A binder for this site on LygB, a protein from Enterobacteriaceae, must satisfy two kinds of chemistry at once. A β-strand offers backbone hydrogen-bonding groups, while the neighbouring helices present nonpolar side chains bordered by charged ones. The starting design, a 77-residue minibinder, meets this surface with a short strand and three helices. All structures and binding changes described here are computed predictions, not observations.

Target sequence: MKNVPESVIAELRQLSGKTRTLCIENNMPCVVSYARDCDDESVSRTLVAYTDSETGAYDRSITAAIMLLKMNEAPPENFISLLKLMECKELVTNAFCSMKNESLH

Starting binder sequence: NDFVEDIKSPKMSDEQRTAIVSLIAFVLDLADKGGYYDKEEIAALKEFLKAFAKETKSPQVKDLLEFMIDILEEVLQ

Predicted starting complex, target first:
């Protein structure tokens, strides 16, 4: 991966900073991110974001994206196990959804 | 500091990425659309996420887990 010139990174920070300021001024949640460096084990990102649930500048999808991009460790095996459980749950839910009866025990 | 973070994150395997993205999508779908889910299973998922939130040393991972936990609590009301 080629290195991005520092002048480009500086310009992107200015543009995304202005974007964030406009969103704050208008009570709008936002997220902007760009990958800077990538090696075999990690990705370095710049993240520029705004959310405020108290003022109503809140969106679940934007918040989820912000939090995902902020993660600084890989998901543990527990998330892999949760995915497998969720797939099993989806199958059981679909089978009983139209019947509208008992819990899945 | 006030609007920009530079973050170095470990690369995720395809399985790890699928797991975390699918979990987030499932929780968001639950909040937006609802469905016929066993409340005991949703409560078990919530407790599982709370246990991981206590063990992680990353405030960022904890914030993501608490975001999902808050949604699950709302669903269980």

Each trial modifies the running best, initially the starting design, and its substitutions are carried forward only where stated.

## Trial 1: D6E and F48I

Binder D6, in the strand, forms salt bridges with target R13 and R36 and a hydrogen bond to T46. Binder F48, in helix 2, rests on target N78 and L82. With D6E and F48I introduced, the predicted affinity holds steady. Glutamate keeps R13 and T46 but loses R36, and isoleucine keeps only L82. The surviving charged and nonpolar contacts may suffice.

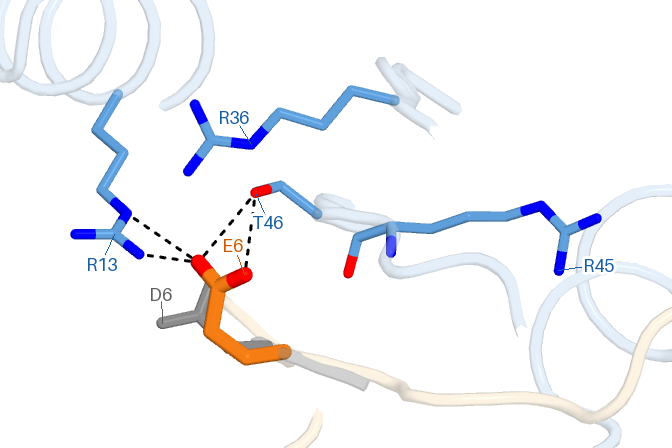
D6E beside target R13, R36, R45 and T46, with the old side chain gray, the new one orange and target residues blue. Here and below, any dashes link polar atoms that lie close in one sampled model; a bond that most other predictions lack is treated as absent in the text.

## Trial 2: A31V

A31V enlarges a helix 1 residue that lies against target R60. The variant is predicted to bind on par with the running best. Valine touches the same arginine, so its extra carbons apparently find little more to bury.

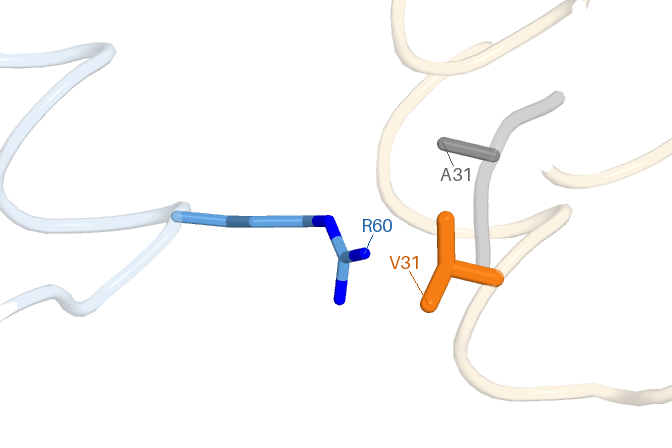
A31V beside target R60.

## Trial 3: F26Y and E74S

F26Y adds a hydroxyl to a helix 1 ring touching target M86, while E74S removes a carboxylate paired with target R60. Predicted target engagement remains comparable. Neither new residue keeps a steady contact, suggesting that both original interactions are dispensable.

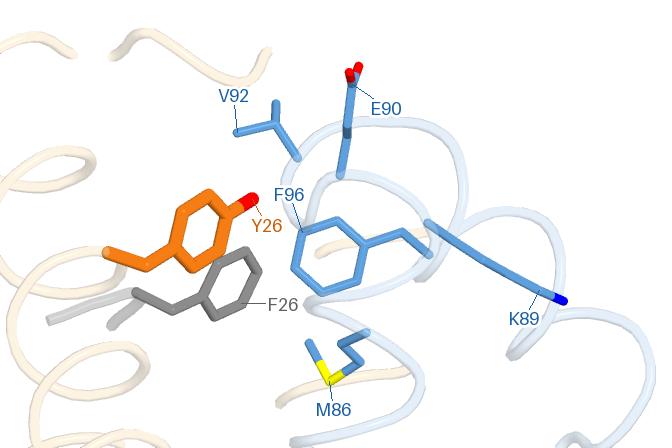
F26Y near target M86, K89, E90, V92 and F96.

## Trial 4: D6F

D6F puts an aromatic ring in place of the aspartate that engages target R13, R36 and T46. The computed binding shows essentially no change. Phenylalanine gives up the polar interactions and lies against target R36 and S44. That packing may compensate, or the salt bridges may contribute little, as is common for charges exposed to water.

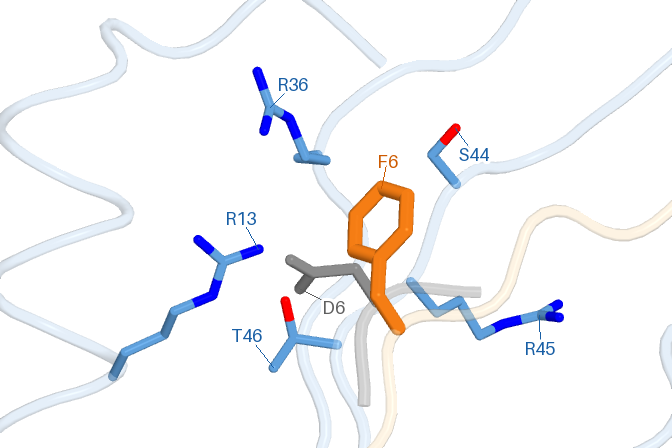
D6F among target R13, R36, S44, R45 and T46.

## Trial 5: K11R and V21L

Binder K11, just past the strand, lies along target C38 and E41 to V43, and hydrogen-bonds to the backbones of D39 and E41. Binder V21 only grazes target L68. With K11R and V21L introduced, the modelled affinity stays level. Arginine retains everything except C38, and leucine still only brushes L68, which probably explains the similarity.

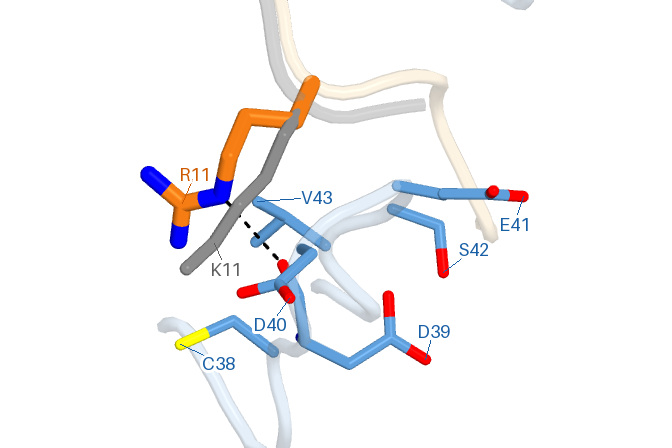
K11R along target residues C38 to V43.

## Trial 6: F52Y

F52Y adds a hydroxyl to the helix 2 ring that sits on target P76 and F79. The variant is predicted to bind more tightly and becomes the running best. Tyrosine keeps both partners, while binder L28, Y37 and F48 gain contacts with target A64, N94 and F79, respectively. Tyrosine plausibly suits a nonpolar patch bordered by polar groups, although no steady hydrogen bond to the target appears here to explain the gain.

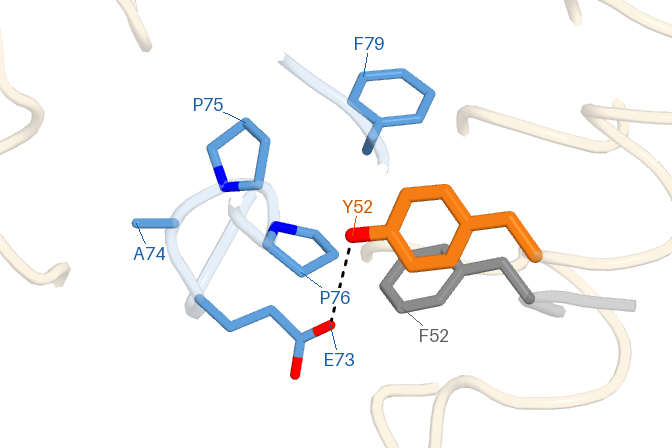
F52Y beside target E73, A74, P75, P76 and F79.

## Trial 7: P10N and E41Y

P10N replaces a strand proline nestled against target N72, E73 and A74. E41Y removes a helix 2 charge lying near the like-charged target E90. Predicted engagement is reduced. Asparagine makes a backbone hydrogen bond to target N72 but loses the proline's packing, and tyrosine reaches target K89 and V92. Binder M12, I24 and L28 also lose contacts. Proline's rigid ring may help seat this region, but either substitution could be responsible.

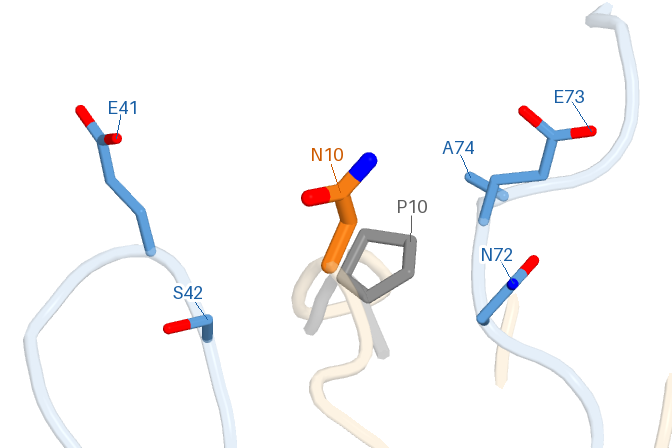
P10N near target E41, S42, N72, E73 and A74.

## Trial 8: E55Q

E55Q neutralises a helix 2 residue with no lasting target contact. The computed binding is essentially unchanged. Glutamine also stays clear of the target, so charge here seems to matter little.

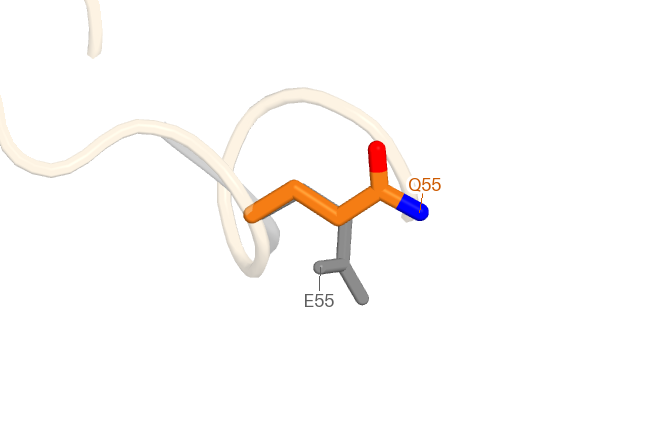
E55Q, with no target residue close enough to be drawn.

## Trial 9: Y36Q

Binder Y36, in the loop after helix 1, touches target S98. With Y36Q introduced, the predicted affinity holds steady. Glutamine finds no stable partner, which suggests that the ring's contact is peripheral.

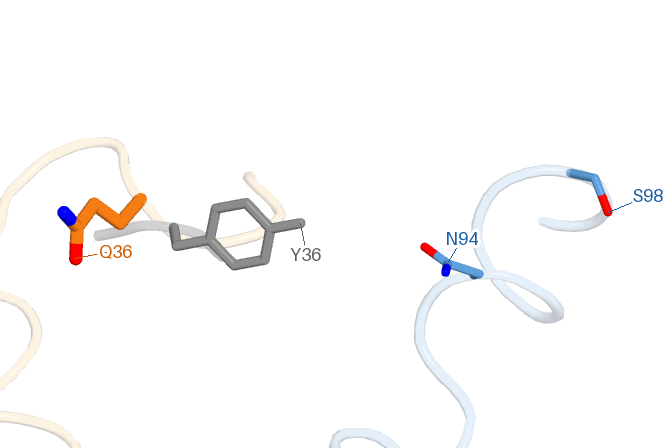
Y36Q near target N94 and S98.

## Trial 10: L28R and Y37F

L28R places a positive charge in helix 1 where leucine lies against target R60 and A64. Y37F removes the hydroxyl from a loop residue touching target N94. The variant is predicted to bind far more weakly than the running best. No reliable bound arrangement emerges, so new contacts cannot be assigned. Crowding and repulsion between the new arginine and target R60 are a plausible cause, particularly as trials 8 and 9 lose the N94 contact harmlessly. Neither substitution is tested alone, however.

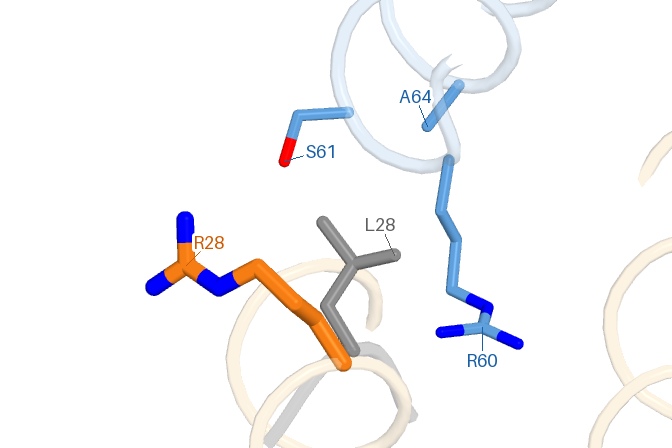
L28R near target R60, S61 and A64.

## Trial 11: L28F and Y52F

L28F enlarges the same leucine beside target R60 and A64, and Y52F restores the original ring where tyrosine covers target P76 and F79. Predicted engagement is reduced. Binder F28 trades target A64 for S61, while F52 leaves P76 and lies on N78, F79 and L82. Undoing the gain of trial 6 could account for the decline, so the cost of a bulkier residue 28 remains uncertain.

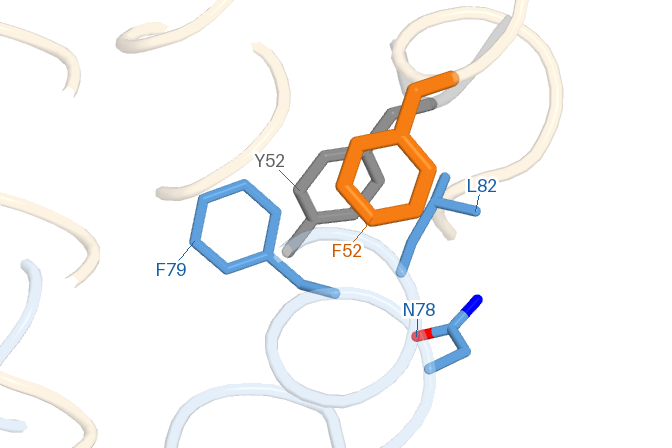
Y52F beside target N78, F79 and L82, with the old binder laid onto the new pose.

## Trial 12: K8M and F26L

K8M removes the charge from a strand residue touching target S42, and F26L shrinks a ring that now rests on target L91. The computed binding does not appreciably change. Both residues keep their partners, with methionine adding target S44 and leucine adding V92. These positions appear to accept aliphatic side chains without benefiting from them.

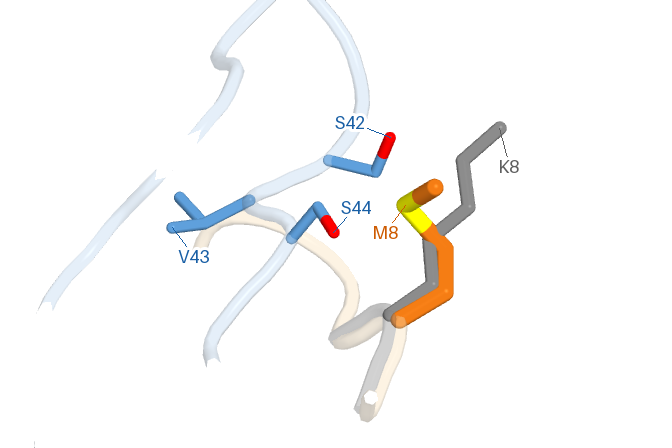
K8M beside target S42, V43 and S44.

## Trial 13: D2N

Near the binder's N-terminus, D2 forms a salt bridge with target R20. With D2N introduced, the modelled affinity stays level. Asparagine merely skims target A49, while binder F3 gains a backbone hydrogen bond to that alanine. The new bond may offset the loss, or a salt bridge on a chain end may be worth little.

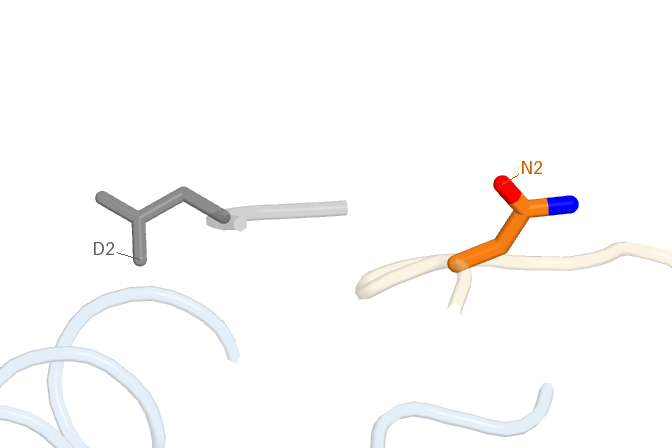
D2N, with the old binder laid onto the new pose and no target residue close enough to be drawn.

## Trial 14: Y36I

Y36I exchanges the ring touching target S98 for a branched aliphatic group. The variant is expected to bind about as well as the running best. Isoleucine, like glutamine, makes no persistent contact, again suggesting that this position contributes little.

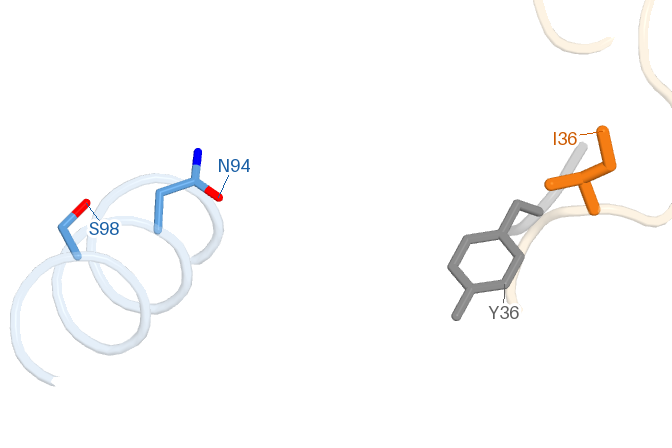
Y36I near target N94 and S98.

## Trial 15: Y36V and Q60K

Y36V shortens the same residue beside target S98. Q60K alters a helix 3 glutamine that touches target K70 and hydrogen-bonds to N72. Predicted engagement remains comparable. Valine has no steady partner, and lysine touches both K70 and N72 without the hydrogen bond. That bond seems expendable, and the flexible lysine may keep its charge away from target K70.

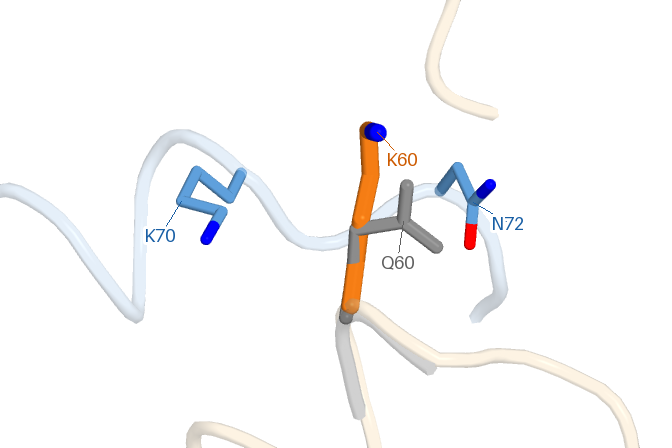
Q60K beside target K70 and N72.

## Trial 16: E5M and Q60N

E5M changes a residue just before the strand that pairs, backbone to backbone, with target L47. Q60N shortens the glutamine lying against target K70 and N72. The computed binding increases, and both substitutions enter the running best. Methionine preserves the pairing and adds side-chain contact with L47, while asparagine leaves N72 and hydrogen-bonds to the backbone of K70. Either the extra nonpolar burial or a well-placed shorter amide could explain the gain.

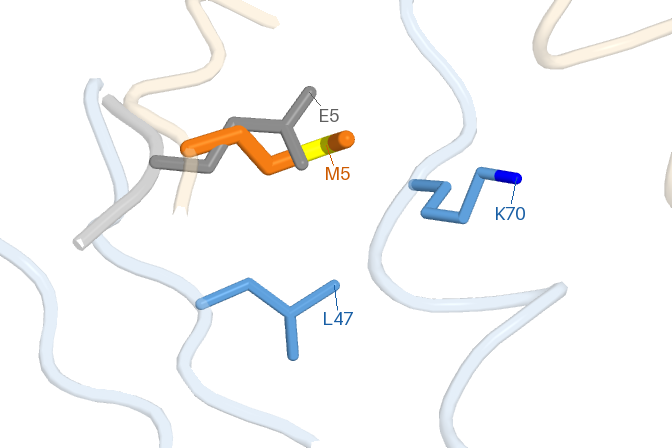
E5M near target L47 and K70.

## Trial 17: A31K and L64V

Binder A31 borders target R60, and binder L64, in helix 3, rests on target M67 and M71. With A31K and L64V introduced, the predicted affinity rises, and both are carried forward. Lysine contacts target Y58 instead of R60, and valine keeps both methionines while adding K70. Binder V21 and I24 gain contacts with target L68 and A64, although binder M5 loses its side-chain contact with L47. The smaller valine may let the helices settle closer, and lysine's long chain can lie against an aromatic ring, but the two contributions cannot be separated.

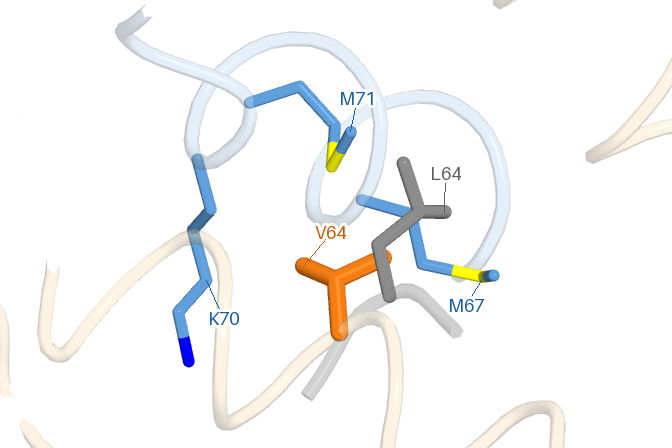
L64V beside target M67, K70 and M71.

## Trial 18: N1Q and D2N

N1Q and D2N alter the binder's first residues, which now only skirt target R20 and A49 to T51. The variant is predicted to be on par with the running best. Glutamine hydrogen-bonds to target T51 and K70, and asparagine bonds to R20 and touches Y50. These bonds may only repay the cost of displacing water and ordering a flexible terminus.

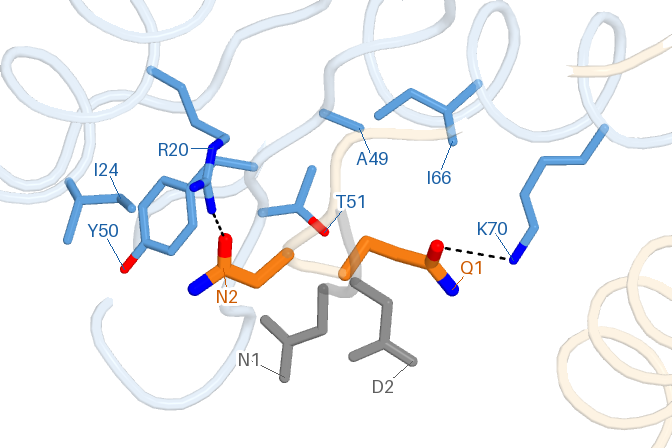
N1Q and D2N near target R20, A49, Y50, T51 and K70.

## Trial 19: L23F and L45I

L23F enlarges a helix 1 leucine touching target F79 and L83, and L45I moves the branch point of a helix 2 leucine touching target M86. Predicted engagement remains comparable. Phenylalanine keeps F79 and exchanges L83 for L82 and M86, while isoleucine stays on M86. The nonpolar patch seems to accommodate either set of shapes.

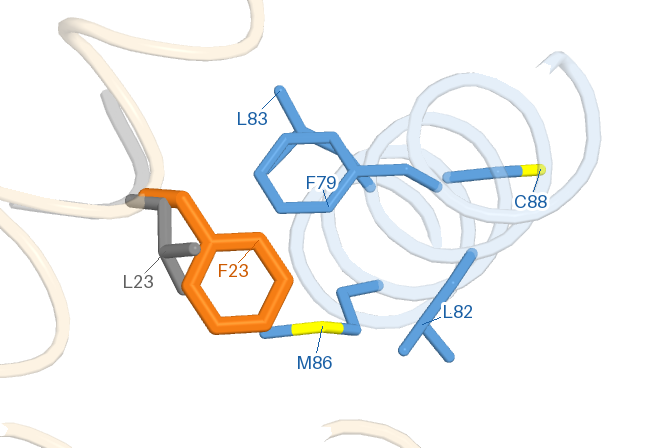
L23F among target F79, L82, L83, M86 and C88.

## What the predictions favor

The best design overall comes from trial 17 and carries E5M, A31K, F52Y, Q60N and L64V. It is predicted to bind far better than the starting design, with a confidently modelled interface.

Final binder sequence: NDFVMDIKSPKMSDEQRTAIVSLIAFVLDLKDKGGYYDKEEIAALKEFLKAYAKETKSPNVKDVLEFMIDILEEVLQ

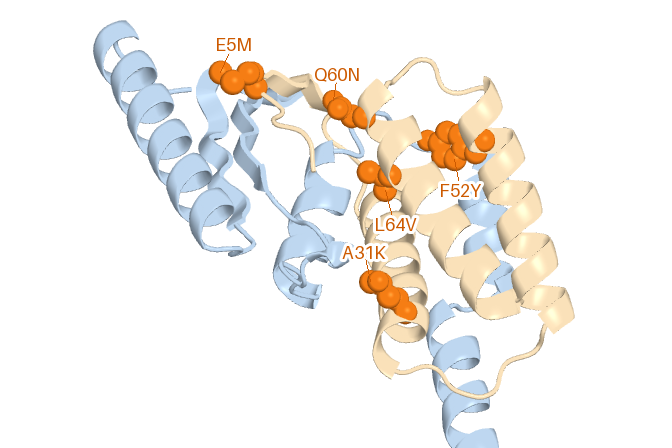
The final complex, with the target pale blue, the binder pale orange and side chains that differ from the start as orange spheres.

The predictions favor a binder that pairs its backbone with the target's strand and covers the adjacent helices with nonpolar side chains. Binder residues 5, 7, 9 and 11 supply the pairing to target L47, R45, V43 and E41, and the side chains at 6, 8 and 11 tolerate some variation. Binder I20, V21, I24, L28, V61, V64 and F67 cover the surface around target A64, M67, L68 and M71, while L23, L45, F48 and L49 cover F79, L82, L83 and M86. Many of these positions are never varied, so their importance is inferred from contacts.

The clearest preference is for tyrosine over phenylalanine at binder position 52, where the final model shows it lying on target P76 and F79 and hydrogen-bonding to E73. Methionine at 5 with asparagine at 60, and lysine at 31 with valine at 64, are favored as pairs. Acidic binder residues D29 and D63 complement target R60 and K70, although the salt bridges removed in these trials cost little.

The cautious choice is to keep leucine at binder position 28, avoiding positive charge or added bulk there, and to keep proline at 10, though the evidence for both comes from paired substitutions. The predictions offer little reward for reworking binder positions 1, 2, 26, 36 or 55.